# An antibody Fv against a Bacteroides ribosomal subunit interface protein

## The starting pose

The starting design is an antibody Fv that lies across helices and loops of a Bacteroides ribosomal subunit interface protein, or possibly one domain of it.

Target sequence: MMEVGIHSINFEAREHLVNFVQEGVDKLERFYENIQKAEVFLKLKADPALNKEVGIRIHVPGTELYASKTCETFEEATDEVLEALIRQLKKYKARQVS

Starting design: VH: QVQLQQSGAELVRPGTSVKISCKASGYTFSKSLMGWVKQRPGHGLEWIGDIWLRFGYINYNEKFKGKATLTADTSSSTAYMQLSSLTSEDSAVYFCATRTKSGSYWGQGTTLTVSS VL: DIQMTQSSSSFSVSLGDRTTITCKASEDISNSLAWFQQKPGNAPRLLISGASALQTGVPSRFSGSGSGKDYTLSITSLQTEDVATYYCQQYDGGPKTFGGGTKLEIK

Predicted complex (target, then binder):
């Protein structure tokens, strides 16, 4: 239903990480069933310690929602970005009803 | 203050199952992870798996698939690990652990003895 | 699985000396490396994450370095309370794995 693209920048993402991200993003449909597309950007940054960036753009009718976070792991960053997007989806849905 | 309180020591017979609990306080349990670690003399530390409570993803070490089952009850802020088909190889100290923005936190450990 | 090797299982060091503990990964782990300290009867304590990031409350005599596959924990001016077993852990993805541990003793 929702099209999901996962893109890694400056590294090759391990299968385990891709699966983690895919399952997390798929759960966004629980909060809004009409997400058209999700684009995930996994980036390895130059900082030696905080170097795992996740950005996620989701396409909904009429607009895009975006969040990003840099953490010590891609899994933690994914989890935080999903939380931020869930908050944005709740606001988006509230505006649609009125 | 973050605290992880594990259930007490267990002495069990081979072939049985045991369920170890880890009660969390001082942080938002439902939006976090809980990891589990096994420690035996001569084998160091072994990661068993993590449960990510926000979306329910469970990440198992392949060695422990079929042996360990990770669950959680968000209403009681308690994580569980069930170990099945116990053998003497399962005798160890088991830790639960989490990581928050403020740091790393570990339970006190649960000693499991599997005696024939 | 990414294997983590600590080449020394134990060694003795004099008080006040500098010591280093090494850890080698079977694959590049992009600095996704933690160091833990464990004393008998206690849970492990996180000292360092991200190869070099010192955790709050850990004495500054501890430091971490390395990149790619090769990582080092350094302790300057060794103290009696530093007697422990030290483990590295990779968390770059897939199953997390620990090194075999290095027990540090006082001469």
């Amino acid at each position: 239903m929702m099209e999901v693209g996962i893109h890694s920048i400056n590294f090759e993402a391990r299968e385990h990480l891709v699966n983690f991200v895919q399952e997390g993003v798929d759960k966004l449909e629980r909060f809004y069933e009409n997400i058209q597309k999700a684009e995930v950007f996994l980036k390895l940054k130059a900082d030696p310690a905080l170097n795992k960036e996740v950005g996620i753009r989701i396409h909904v009718p009429g607009t895009e929602l975006y969040a990003s976070k840099t953490c010590e792991t891609f899994e933690e960053a994914t989890d935080e970005v999903l939380e931020a997007l869930i908050r944005q989806l709740k606001k988006y849905k509230a505006r649609q009803v009125s | 203050q973050v605290q992880l309180q594990q259930s007490g020591a267990e002495l069990v017979r081979p072939g049985t199952s045991v369920k170890i609990s880890c009660k969390a306080s001082g942080y938002t349990f439902s939006k976090s992870l809980m990891g589990w670690v096994k420690q035996r003399p001569g084998h160091g530390l072994e990661w068993i798996g993590d449960i990510w409570l926000r979306f329910g993803y469970i990440n198992y070490n392949e060695k422990f698939k079929g042996k360990a089952t990770l669950t959680a009850d968000t209403s009681s802020s308690t994580a569980y690990m069930q170990l099945s088909s116990l053998t003497s190889e399962d005798s160890a100290v088991y830790f639960c652990a989490t990581r928050t923005k403020s740091g790393s936190y570990w339970g006190q450990g649960t000693t499991l003895t599997v005696s024939s | 699985d990414i294997q983590m090797t600590q080449s020394s299982s134990s060694f003795s060091v004099s008080l006040g000396d500098r010591t280093t503990i090494t850890c080698k990964a079977s694959e590049d782990i992009s600095n996704s490396l933690a160091w833990f300290q464990q004393k008998p009867g206690n849970a492990p304590r996180l000292l360092i994450s991200g190869a070099s990031a010192l955790q709050t409350g850990v004495p500054s005599r501890f430091s971490g370095s390395g990149s790619g596959k090769d990582y080092t924990l350094s302790i300057t001016s060794l103290q009696t309370e530093d007697v422990a077993t030290y483990y590295c852990q990779q968390y770059d993805g897939g199953p997390k794995t620990f090194g075999g541990g290095t027990k540090l003793e006082i001469k």

Numbering is sequential along each chain. H: and L: mark the binder's heavy and light chains, and unprefixed residues belong to the target. All structures and binding outcomes here are computed, not measured.

In CDR-H2, H:Trp52, H:Phe55 and H:Tyr57 gather around Phe20, while H:Arg54 forms salt bridges with Asp79 and Glu83. H:Arg99 pairs with Glu72. CDR-L1 rests against Leu44, Pro48 and Lys52, and L:Glu27 and L:Asp92 pair with Arg14. Each trial applies swaps to the incumbent, the best design so far.

## The helical face and neighbouring loops

With H:K31N/H:W52K/L:A53Y/L:G94K, the binder in trial 1 is predicted to hold the target far less firmly. No reliable pose emerges. H:Lys31 had paired with Glu83, and H:Trp52 had covered Phe20, Glu75, Glu76 and Asp79, whereas the light-chain positions only grazed the target. Losing the broad tryptophan ring is a plausible cause, but no swap is isolated. The starting design stays.

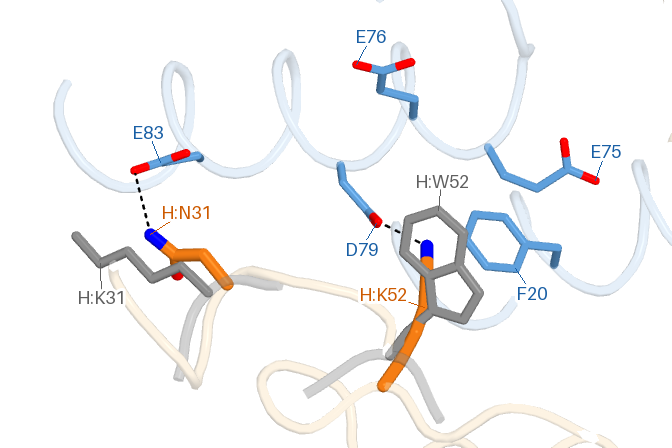
H:W52K and H:K31N near Phe20, Glu75, Asp79 and Glu83, with old side chains gray, new ones orange and target residues blue. Dashes in these pictures mark polar contacts in a single prediction; the text follows the consensus of the predictions, so the two can differ.

What H:N59S/L:S30N produces in trial 2 is tighter predicted binding, and both swaps are kept. H:Ser59 retains the hydrogen bond to His16 but gives up the packing against it. L:Asn30, like the serine, lies against Leu44 and makes backbone hydrogen bonds with Asn51 and Lys52. These nearly unchanged contacts do not explain the gain.

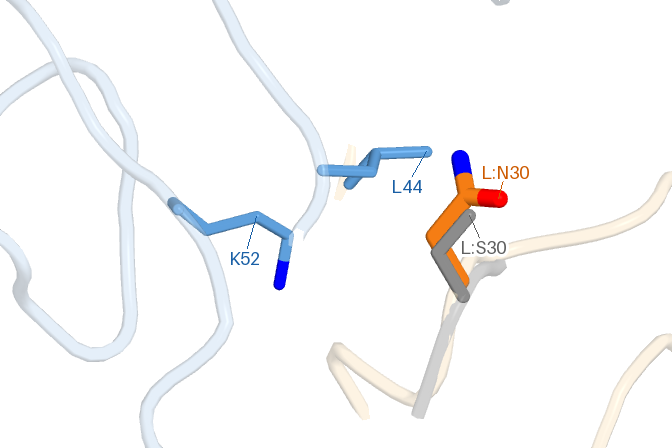
L:S30N beside Leu44 and Lys52.

Trial 3, L:N31I/L:A53G/L:G93P/L:G94D, is computed to be roughly on par with the incumbent, which stays. L:Ile31 trades a hydrogen bond to the Pro48 backbone for packing on that residue, and L:Gly53 loses only glancing contacts. L:Pro93 settles against Arg14 and L:Asp94 against His16, though near the like-charged Glu75. The salt bridge from L:Asp92 to Arg14 disappears, so new packing may be offsetting lost polar contacts.

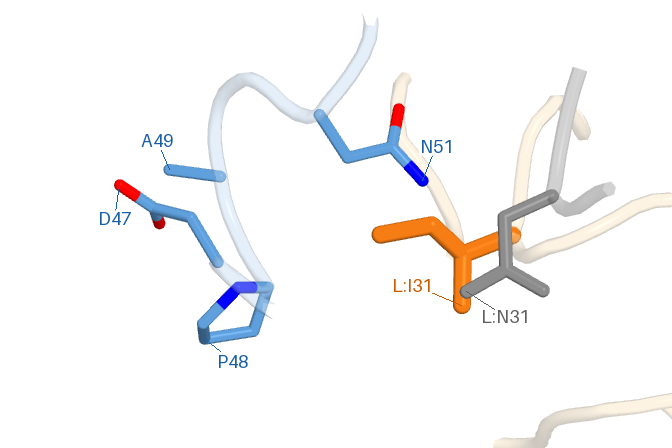
L:N31I near Asp47, Pro48, Ala49 and Asn51.

In trial 4, L:S52G/L:D92R weakens predicted binding and is dropped. L:Ser52 had only brushed Pro48. L:Arg92 finds a hydrogen bond to the Glu12 backbone, but replaces the salt bridge to Arg14 with a positive charge beside it. Since trial 3 tolerates losing that bridge, repulsion may be the added cost.

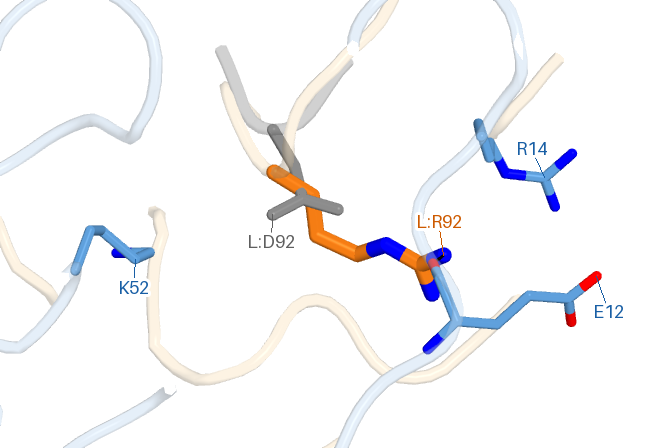
L:D92R near Glu12, Arg14 and Lys52.

With L:N31D/L:S52K, the modelled hold in trial 5 is far weaker, and the incumbent stands. Neither new side chain keeps a steady contact. Aspartate lacks the amide donor that asparagine can offer the Pro48 backbone, and it cannot substitute nonpolar packing as isoleucine does. Neighbouring L:Asn30 also loses its backbone bonds with Asn51 and Lys52, suggesting that the loop is unsettled, although the lysine may share responsibility.

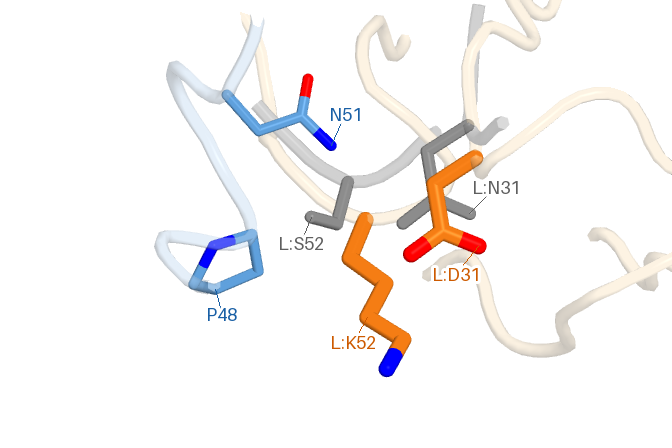
L:N31D and L:S52K near Pro48 and Asn51.

## The acidic surface and the Pro48 loop

What H:Y57R/H:R99L yields in trial 6 is weaker predicted binding, so neither swap is kept. Tyrosine had packed against Phe20 and Glu23. H:Arg57 still meets Phe20 and adds salt bridges to Glu23 and Asp79, but H:Arg54 loses its own bridge to Asp79, perhaps through competition. Meanwhile, uncharged H:Leu99 gives up the pairing with Glu72. New salt bridges need not help when established ones are lost.

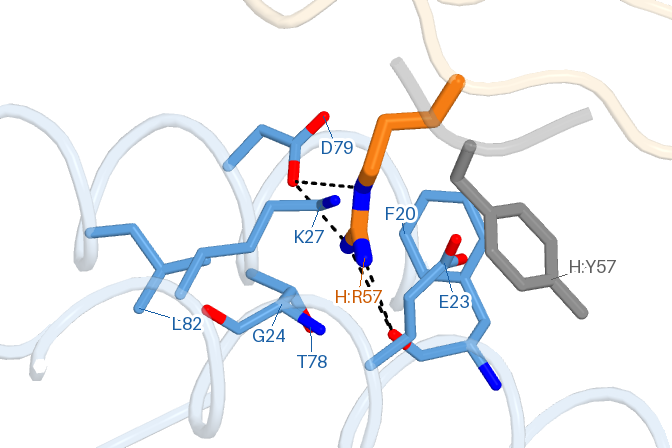
H:Y57R among Phe20, Glu23, Lys27 and Asp79.

Trial 7, H:L33E/H:T100R/L:N31Y/L:Y91L, is predicted to bind more tightly and becomes the incumbent. The heavy-chain positions make no steady target contact before or after. L:Tyr31 packs on Pro48 in place of the hydrogen bond, and aromatic rings generally sit well against proline. L:Leu91 preserves the packing on Thr73. Elsewhere, H:Arg54 gains a hydrogen bond to the Asp79 backbone, and L:Asp92 a backbone bond with His16. The gain belongs to the set as a whole.

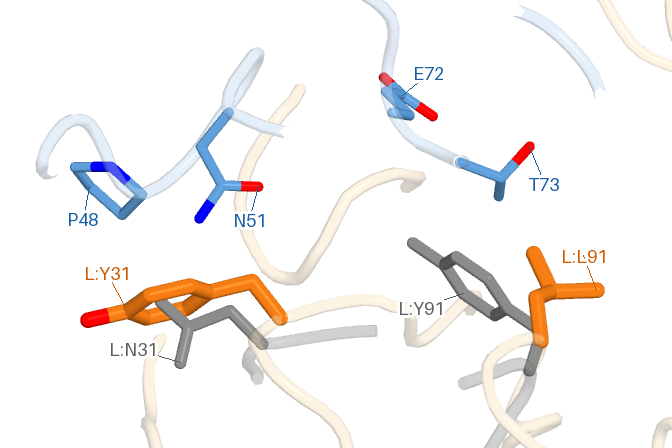
L:N31Y and L:Y91L near Pro48, Asn51, Glu72 and Thr73.

In trial 8, L:N30L/L:S32W greatly weakens computed binding and is discarded. L:Leu30 only skims Phe11 and Leu44, losing the packing and the backbone bond with Lys52 that asparagine had. L:Trp32 lies against Lys52 and Phe74, where serine had hydrogen-bonded to Lys52. Across the interface, H:Phe55 slips off Phe20 and Gly24, so the added bulk may shift the whole Fv.

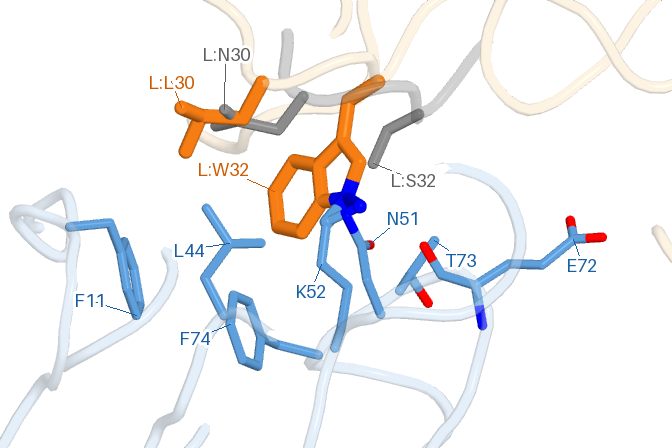
L:S32W and L:N30L near Phe11, Leu44, Lys52 and Phe74.

## CDR-H2 and CDR-L3

With H:R54N/H:F55G, the binder in trial 9 is expected to grip far less firmly, and the pair is set aside. Short, neutral H:Asn54 hardly reaches Asp79 and Glu83, so the salt bridges vanish. H:Gly55 makes a backbone bond with Lys27, but vacates the ring's site among Phe20, Glu23, Gly24, Lys27 and Leu82. Charge pairing and packing go together, so their costs cannot be separated.

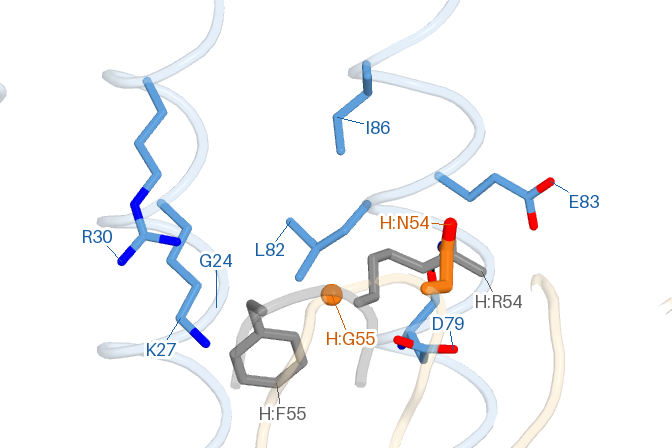
H:F55G and H:R54N near Gly24, Lys27, Asp79, Leu82 and Glu83.

What H:S104A/L:G94A gives in trial 10 is essentially unaltered predicted binding, leaving the incumbent in place. H:Ala104, like the serine, has no steady target contact. L:Ala94 exchanges a backbone hydrogen bond with His16 for packing against it, which suggests there is room for a methyl group.

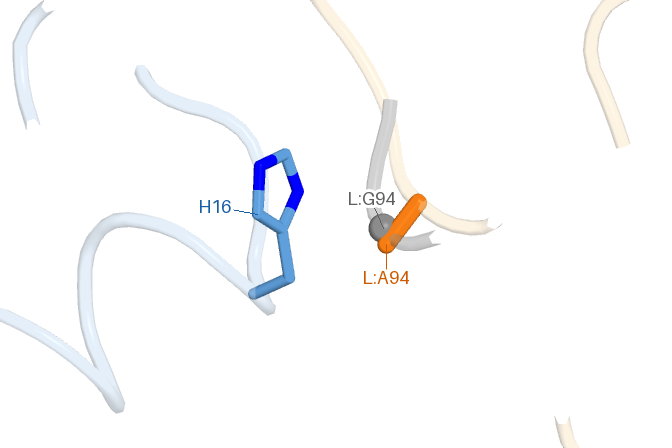
L:G94A beside His16.

Trial 11, H:Y57R/L:Y31D/L:G50S/L:K96R, is modelled as far looser than the incumbent and is dropped. H:Arg57 keeps the packing on Phe20 and Glu23 and forms a salt bridge to the latter, yet H:Phe55 leaves Phe20 and Gly24. L:Asp31 still touches Pro48, but without an aromatic face. L:Ser50 adds packing and a hydrogen bond at Ala49, and L:Arg96 maintains the lysine's pairing with Glu75. H:Arg57 and L:Asp31 each recur from an earlier setback, making them suspects, though neither is tested alone.

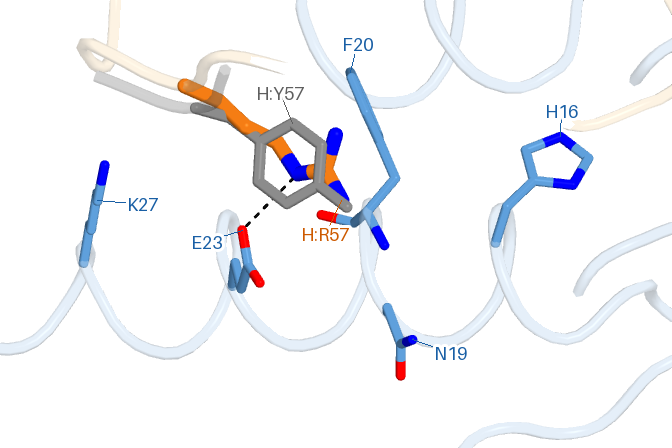
H:Y57R near His16, Asn19, Phe20, Glu23 and Lys27.

In trial 12, L:G93L/L:G94A sharply weakens predicted binding and is not kept. L:Leu93 presses on Arg14 and His16, which glycine only grazed, and L:Ala94 again packs on His16. L:Asp92 loses its bonds with both residues, and L:Asp28 its backbone bond with Arg14. Because L:G94A is tolerated in trial 10, the leucine is the likelier cause, alone or together with the alanine. Proline is accommodated here in trial 3, so the difficulty may be leucine's longer reach.

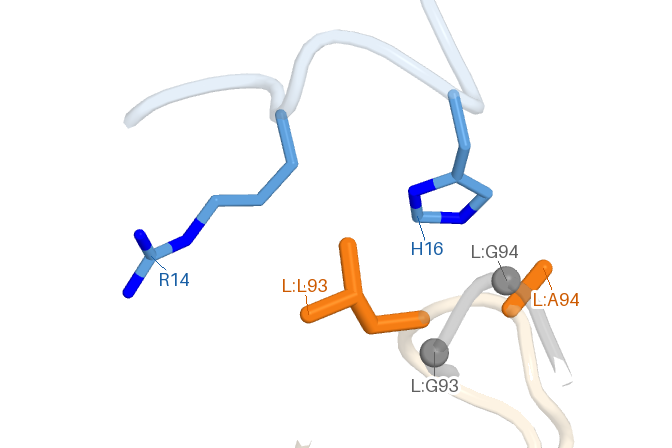
L:G93L and L:G94A beside Arg14 and His16.

## The polar partners on each chain

With H:R54K/L:S32L, the predicted hold in trial 13 is far weaker, and the incumbent stays. The model finds no dependable pose. Lysine keeps the charge but lacks the broad guanidinium group with which arginine can engage both Asp79 and Glu83. Leucine cannot make the serine's hydrogen bond to Lys52. Either change could be responsible.

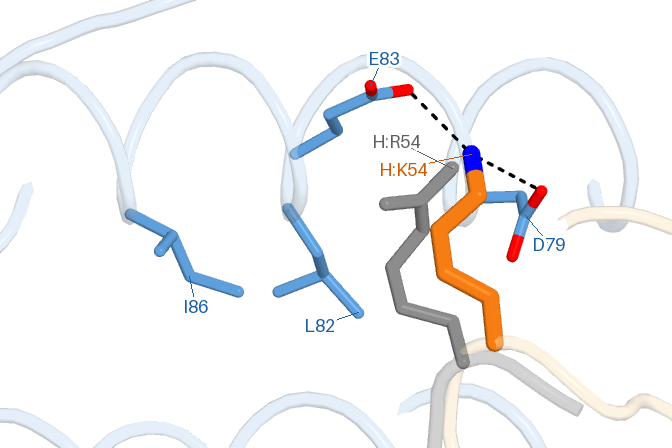
H:R54K near Asp79, Leu82, Glu83 and Ile86.

What H:R54Y/H:Y57D produces in trial 14 is far weaker computed binding, and it too is discarded. The pose is uncertain, so new contacts cannot be read. Tyrosine removes the positive partner of Asp79 and Glu83. Aspartate removes a ring from Phe20 and would put negative charge near Glu23. Both changes plausibly mismatch this acidic, partly nonpolar surface.

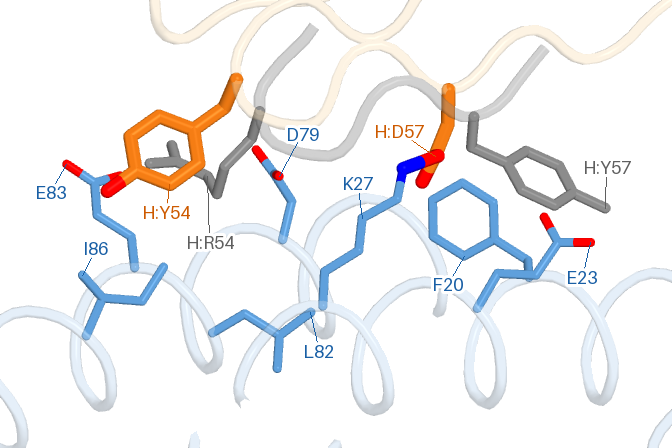
H:R54Y and H:Y57D near Phe20, Glu23, Asp79 and Glu83.

Trial 15, H:G56D/L:A53S, is predicted to be tighter than the incumbent and replaces it. Where glycine made no steady contact, H:Asp56 forms a salt bridge with Arg30, and adjacent H:Phe55 regains a backbone bond with Lys27. L:Ser53 only brushes Ala49 and Glu72. The new charge pair, added without removing any CDR-H2 side chain, is the likelier explanation, although the swaps are not tested separately.

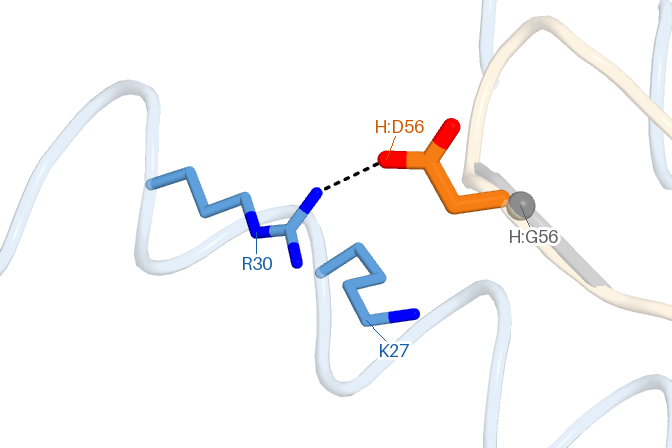
H:G56D near Lys27 and Arg30.

## The interface as a whole

The best design is that of trial 15, carrying H:L33E/H:G56D/H:N59S/H:T100R/L:S30N/L:N31Y/L:A53S/L:Y91L. It has a confidently modelled interface and is predicted to bind far better than the start.

Final design: VH: QVQLQQSGAELVRPGTSVKISCKASGYTFSKSEMGWVKQRPGHGLEWIGDIWLRFDYISYNEKFKGKATLTADTSSSTAYMQLSSLTSEDSAVYFCATRRKSGSYWGQGTTLTVSS VL: DIQMTQSSSSFSVSLGDRTTITCKASEDINYSLAWFQQKPGNAPRLLISGASSLQTGVPSRFSGSGSGKDYTLSITSLQTEDVATYYCQQLDGGPKTFGGGTKLEIK

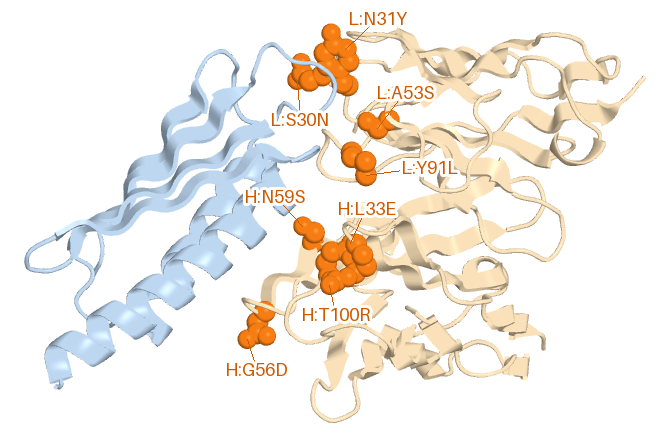
The final complex, with the target pale blue, the binder pale orange and side chains that differ from the start as orange spheres.

On the helical face, the predictions favor aromatic side chains at H:52, H:55 and H:57 around Phe20, arginine at H:54 for Asp79 and Glu83, and aspartate at H:56 for Arg30. Positive residues at H:99, H:101 and L:96 complement Glu72, Glu80 and Glu75.

Along the loops, they favor acidic L:27 and L:92 near Arg14, and compact residues at L:93 and L:94 beside His16. Small polar side chains suit L:30 and L:32 near Lys52, while tyrosine at L:31 and leucine at L:91 provide packing on Pro48 and Thr73.

The swaps to avoid, bearing in mind that each is seen only in combination, are those that replace H:Arg54 or the CDR-H2 aromatics, place aspartate at L:31, put positive charge beside Arg14, or crowd L:32 and L:93 with large nonpolar side chains.